# Tuning a nanobody against an archaeal Roadblock/LAMTOR2 protein

The surface this nanobody covered consists of an acidic stretch of the target's N-terminal helix, the loops beside it and some neighboring strand residues. The target is a Roadblock/LAMTOR2 domain-containing protein from Archaea, possibly just one domain of it. All structures and binding outcomes here were computed, not measured.

Target sequence: MNDQAVQMLEKILDINENIYGVALIDGKGKVLAQTGNWDIRKDAPGVLATWNANQGSVSILGIRYIVVENIPERLIATNPTGKGHVIALTAGPAKLVVYINPAIGPTQVLNDVYMSALRLAKVL

Starting nanobody: QVQLQESGGGLVQAGGSLRLSCAASGSTSGIDRMGWYRQAPGKQRELVAAISSEGYTSYANSVKGRFTISRDNAANTVYLQMNSLKPEDTAVYYCNVRVSRNGPILERYWGQGTQVTVSS

Computed backbone of the complex, before any changes:
Amino acid sequence: MNDQAVQMLEKILDINENIYGVALIDGKGKVLAQTGNWDIRKDAPGVLATWNANQGSVSILGIRYIVVENIPERLIATNPTGKGHVIALTAGPAKLVVYINPAIGPTQVLNDVYMSALRLAKVL
Amino acid sequence: QVQLQESGGGLVQAGGSLRLSCAASGSTSGIDRMGWYRQAPGKQRELVAAISSEGYTSYANSVKGRFTISRDNAANTVYLQMNSLKPEDTAVYYCNVRVSRNGPILERYWGQGTQVTVSS
């Protein structure tokens, strides 16, 4: 199961080159799986806290992201000095969290991230 | 900077086999995933197979059971063994490497491509 989840996350990186890192977390902020280049285990609880409490920013691996959209279905945050973007989406009982190339707008990958979250939801 | 050298393409009859190779050189520290993509005329580039530095593989459904990806970590070389080739496998095959250096940013490098043509 963990190997299958990791392979599914790695496929997300293969599909869209503008996605730099992927993690899957549970409703309490525990990382269930992640791509090896983006270890957010220390910061994942803060992502949920920011999302659930409608906070204005979240820090991941020393980068501060300003929240630009927060709805129950998704969180979008961006670093104002060009260090990238973060999108979090619900994937069934889990949350899919992705790190995005600063050179594009975060919504340019949203469809691929959304479809990936749907595929994950089917097997969780 | 990473340079990629592909080899092994060519013309083969249906049912035949080819083995593609791609050697990476230059700033190769931090290569964490190597793979093969293909693009047929009029189609989008698609993933064929990828392999991580830890050996985890991913395959397109259309090639599962026929293609095998492998890598030689010491040589920074990735291979694609293509068996039971079909005319539908005809495409330009591109090597790709993914590099993680410092922090979460990924670099991606592409080869020039090698033609694979499968005749009836």

Numbering runs sequentially along each chain, without an antibody scheme. Substitutions were always in the binder.

## Round 1: S to D at position 100

The binder's S100, in CDR3, only grazed target N37. Aspartate here seemed unfavorable to predicted binding compared with the starting design. The variant had no reliable pose, but extra negative charge may have suited this acidic surface poorly.

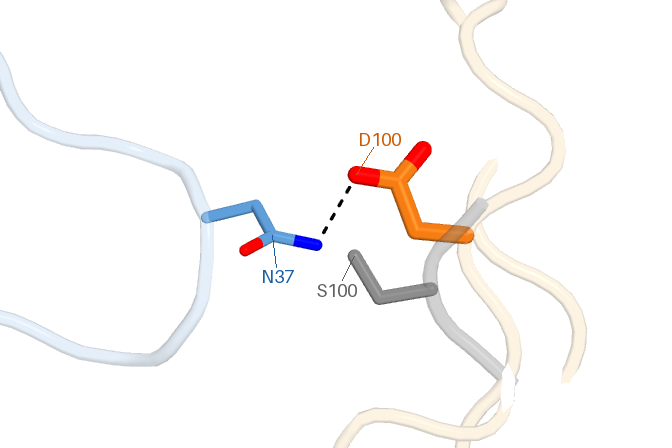
S to D at position 100 beside target N37, with the old side chain gray, the new one orange and target residues blue. These views use one predicted model apiece and draw its polar contacts as dashes; a bond that most other predictions lack is treated as absent in the text.

## Round 2: Positions 56, 58, 98 and 103

This round combined Y to W at position 56, S to Y at 58, R to Q at 98 and G to F at 103. In CDR2, Y56 had hydrogen-bonded to target D3, and S58 had brushed K11 and D14. In CDR3, R98 had formed a salt bridge with target E10, and G103 had skimmed N37.

With these substitutions, the modelled association seemed to deteriorate. The binder could not be placed with confidence, and no single substitution could be blamed.

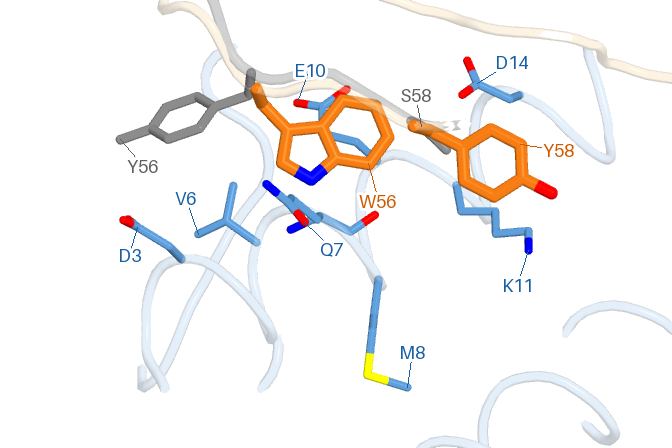
Y to W at position 56 and S to Y at 58, laid onto the earlier pose near target D3, Q7, K11 and D14.

## Round 3: S to D at position 58

S58 lay lightly against target K11 and D14. Predicted binding by the aspartate variant trailed that of the starting design. Its pose was uncertain, though repulsion from D14 could have outweighed any attraction to K11.

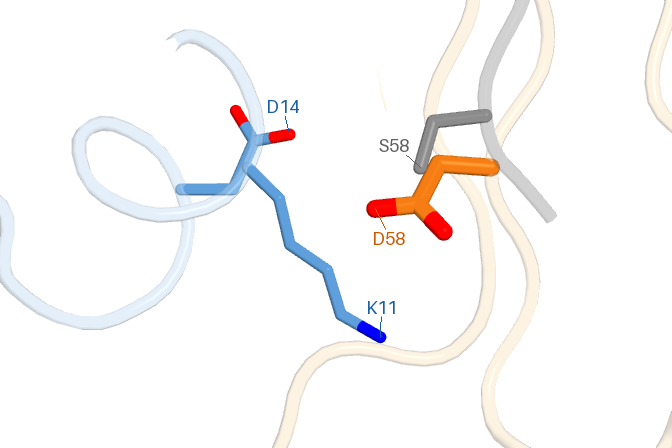
S to D at position 58, with target K11 and D14.

## Round 4: G to H at position 103

G103 made only marginal contact with target N37. I'd call histidine a predicted winner, and it was carried forward. H103 just reached target N37 and L61, while binder S58 gained a hydrogen bond to D14. The benefit may have been indirect, through a slight resettling of the binder.

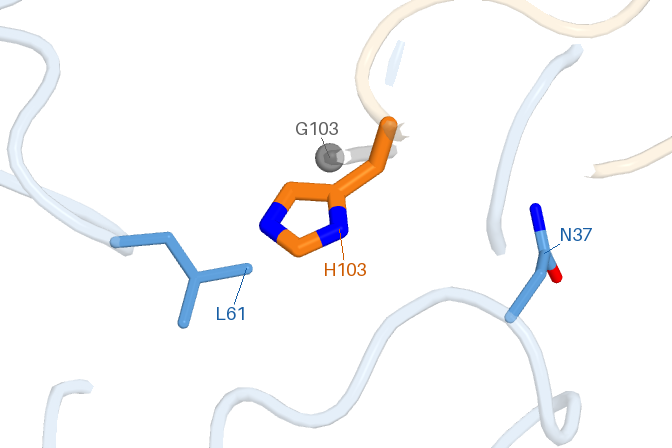
G to H at position 103, with target N37 and L61.

## Round 5: R to N at position 108

R108, in CDR3, rested against target E17 and hydrogen-bonded to the backbone of L13 and E17. Once asparagine was introduced, the nanobody became a much weaker binder in the prediction. No dependable pose emerged. At this stage, the design probably relied on arginine's reach to anchor CDR3.

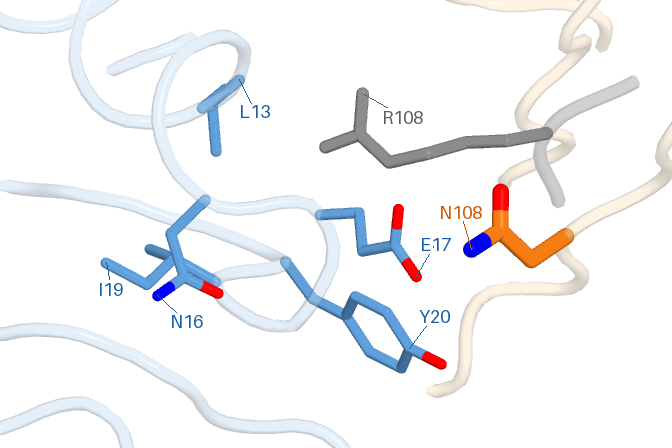
R to N at position 108, near target L13, E17 and I19.

## Round 6: R to K at position 98

R98 paired with target E10 and leaned on L13. The lysine variant's computed engagement with the target likely faded, and its placement was unresolved. Lysine kept the charge, so this arrangement may have needed arginine's longer, forked tip to meet E10.

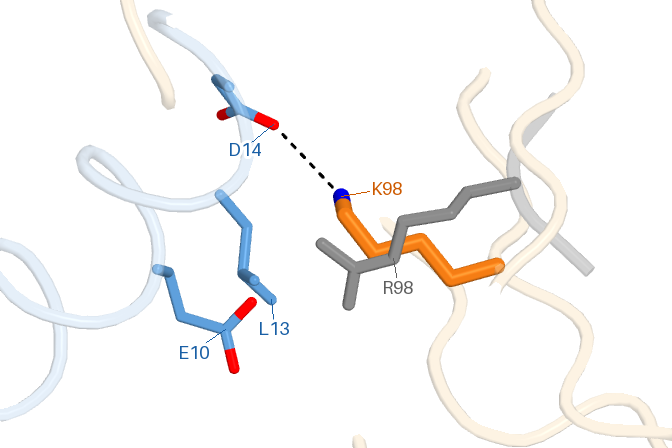
R to K at position 98, with target E10, L13 and D14.

## Round 7: Positions 57, 59, 98 and 108

The substitutions were T to F at position 57, Y to Q at 59, R to W at 98 and R to I at 108. In CDR2, T57 and Y59 had grazed target Q7 and K11, respectively. R98 had held E10, and R108 the backbone of L13 and E17.

The set seemed strongly unfavorable to predicted binding. No convincing complex was found. Replacing both arginines with hydrophobic residues was a plausible cause, though not an isolated one.

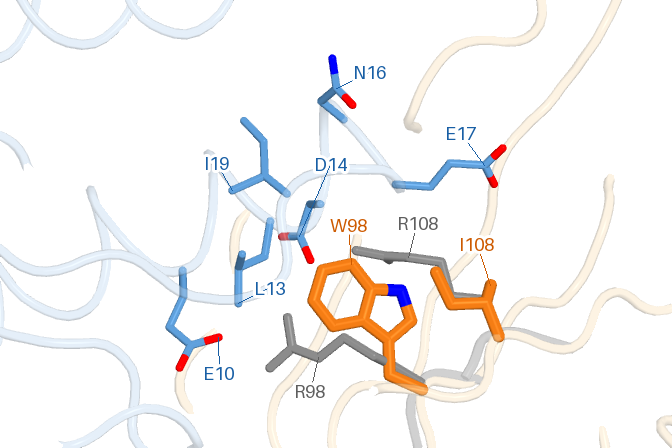
R to W at position 98 and R to I at 108, laid onto the earlier pose near target E10, L13 and E17.

## Round 8: Y to F at position 56

Y56 hydrogen-bonded to target D3 and lay against D3 and Q7. With phenylalanine, the predicted association seemed to deteriorate. F56 kept only a faint contact with Q7, suggesting that the hydroxyl had held the ring against the helix.

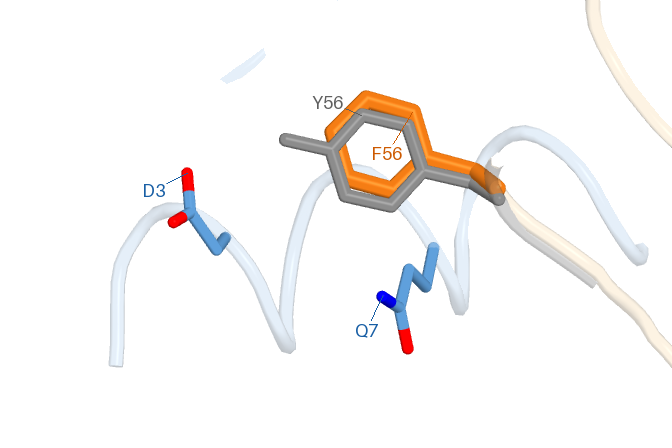
Y to F at position 56, with target D3 and Q7.

## Round 9: D to Y at position 32

D32, in CDR1, scarcely reached target N37. Predicted binding by the tyrosine variant far surpassed that of the best design so far, and it was kept.

Y32 nestled against target E10, G36 and N37, hydrogen-bonding to E10 and the G36 backbone. The pose shifted: binder Y56 met V6, T57's backbone bonded to Q7, and E54 came close to the like-charged E10. R98 lost its E10 salt bridge, and R108 its backbone bonds. Trading an acid for a ring that spanned helix and loop apparently outweighed those costs.

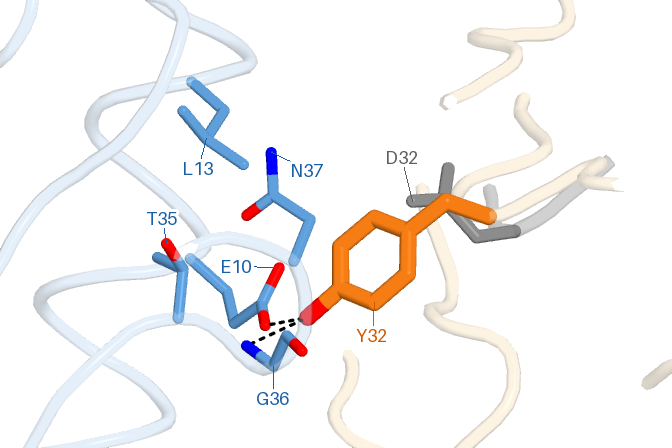
D to Y at position 32, with target E10, G36 and N37.

## Round 10: S to H at position 100

S100 still only brushed target N37. I'd call histidine a heavy loser for predicted binding. H100 did hydrogen-bond to N37, and other contacts formed, but binder P104 lost its packing against W38 and Y99, and I105 against Y20. The larger residue probably nudged CDR3 off these aromatics.

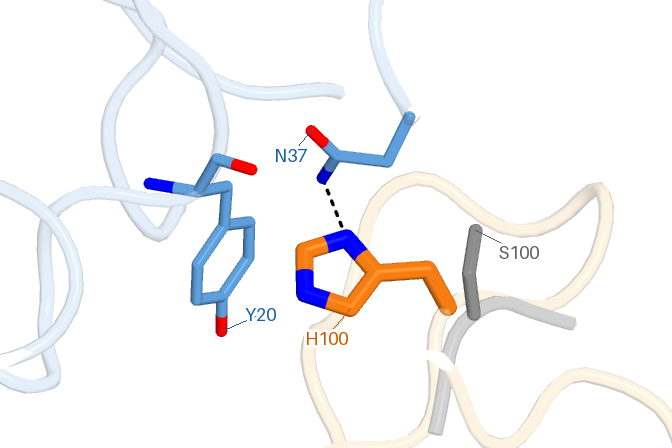
S to H at position 100, with target Y20 and N37.

## Round 11: Positions 32, 98, 103 and 108

This round made Y to D at position 32, R to K at 98, H to G at 103 and R to Q at 108. Y32 had gripped target E10, G36 and N37, and H103 had skimmed N37. R98 had bonded to the L13 and E17 backbone, and R108 had formed a salt bridge with E17.

Once these were introduced, the nanobody became a far weaker predicted binder, without a trustworthy pose. Undoing both earlier gains likely contributed.

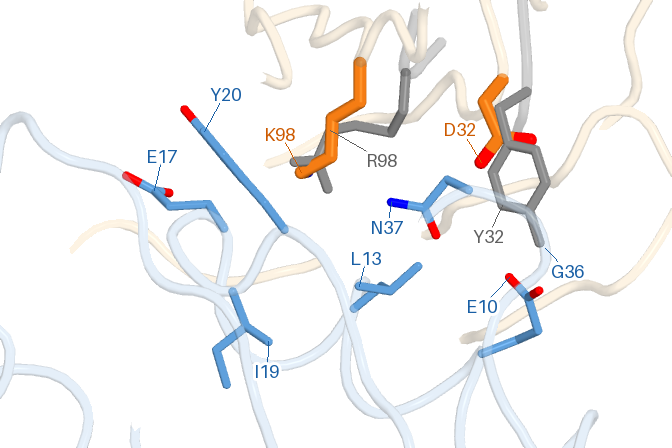
Y to D at position 32 and R to K at 98, near target E10, L13, E17, G36 and N37.

## Round 12: Positions 103, 104, 106 and 108

CDR3 received H to V at position 103, P to V at 104, L to I at 106 and R to K at 108. H103 had grazed target N37, P104 had rested on W38 and Y99, L106 had covered L13, Y20 and N37, and R108 had paired with E17.

The variant's modelled engagement likely faded sharply, and its docking was unclear. The added beta-branched residues may have distorted the loop, but none was tried alone.

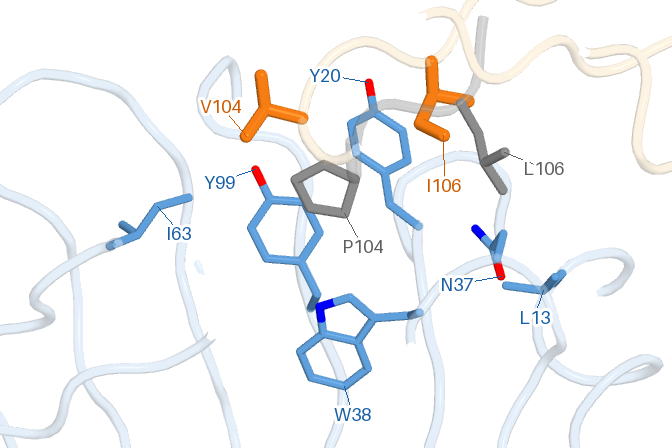
P to V at position 104 and L to I at 106, laid onto the earlier pose near target L13, Y20, W38 and Y99.

## Round 13: R to K at position 98

R98 now hydrogen-bonded to the backbone of target L13 and E17. Placed in the best design so far, lysine seemed favorable to predicted binding, and it was retained.

K98 lay against L13 and formed a salt bridge with D14. Binder L47 and Y59 engaged K11, and P104 traded W38 for I63. Unlike in round 6, Y32 already held E10, which presumably freed position 98 for another role.

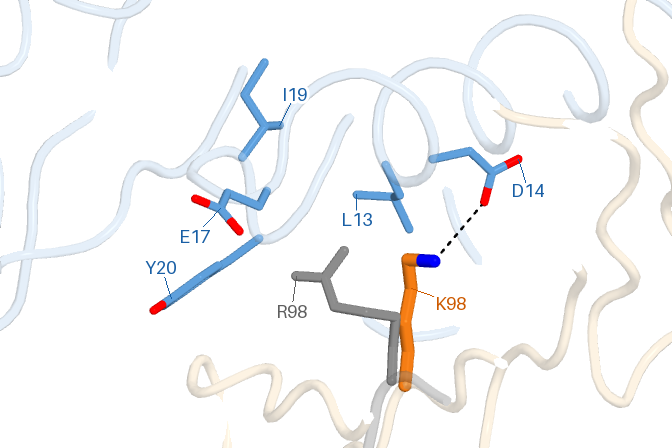
R to K at position 98, with target L13, D14 and E17.

## Round 14: Positions 102, 104, 105 and 108

The substitutions were N to D at position 102, P to A at 104, I to R at 105 and R to N at 108. N102 had made no lasting contact, P104 had rested on target I63 and Y99, and I105 had brushed Y20. R108 had again bonded to the backbone of L13, E17 and I19.

With this set, the computed association seemed to improve, and all four were kept. A104 settled on target W38, R105 on Y20 and N108 on E17, while D102 stayed free. Binder H103 met I63 and bonded through its backbone to Y99. K98 exchanged its D14 salt bridge for a bond to the L13 backbone. These contacts may have covered the loss of R108, so costly in round 5, but no substitution could be credited alone.

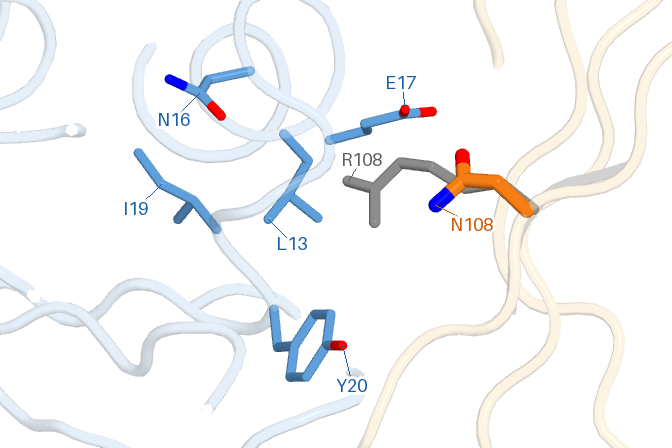
R to N at position 108, near target L13, E17 and I19.

## Round 15: E to Q at position 54

E54, in CDR2, sat near the like-charged target E10. Predicted binding by the glutamine variant resembled that of the best design so far, so E54 stayed. Q54 merely skimmed target G36, and the repulsion had probably been minor.

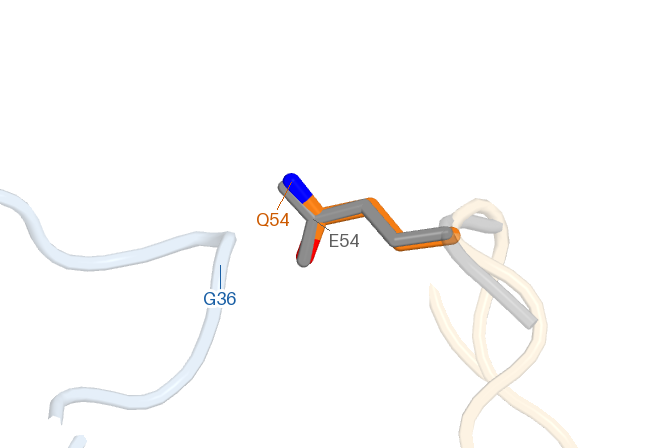
E to Q at position 54, with target G36.

## What this target wants from a binder

The round 14 design was the overall best, with a confidently modelled interface and far better predicted binding than the start. It carried Y32, K98, D102, H103, A104, R105 and N108.

Final nanobody: QVQLQESGGGLVQAGGSLRLSCAASGSTSGIYRMGWYRQAPGKQRELVAAISSEGYTSYANSVKGRFTISRDNAANTVYLQMNSLKPEDTAVYYCNVKVSRDHARLENYWGQGTQVTVSS

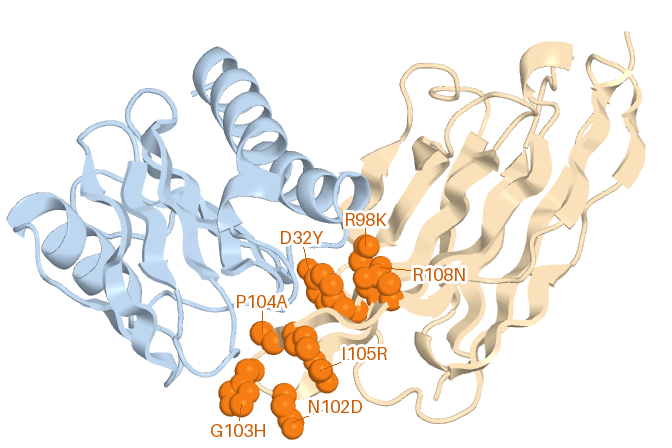
The final complex, with the target pale blue, the binder pale orange and side chains that differ from the start as orange spheres.

Along the target's helix, the predictions favor hydrogen-bond donors facing the acids: binder Y32 at E10, Y56 at D3 and S58 at D14. Binder R33, never varied, supplied salt bridges to E10 and D14, while framework Y37 and L47 also met D14.

In CDR3, they favor a small S100, histidine over glycine at 103, and side chains that lie against target L13, Y20, W38 and I63, as residues 103 to 106 did. Position 98 suited a positive residue, with lysine preferred only once Y32 was present. Asparagine at 108 worked only in the later, remodelled loop.

The predictions argue against aspartate at 32, 58 or 100, losing the hydroxyl at 56, and histidine at 100. They also favor retesting substitutions after a pose shift, since the same change can give the opposite result.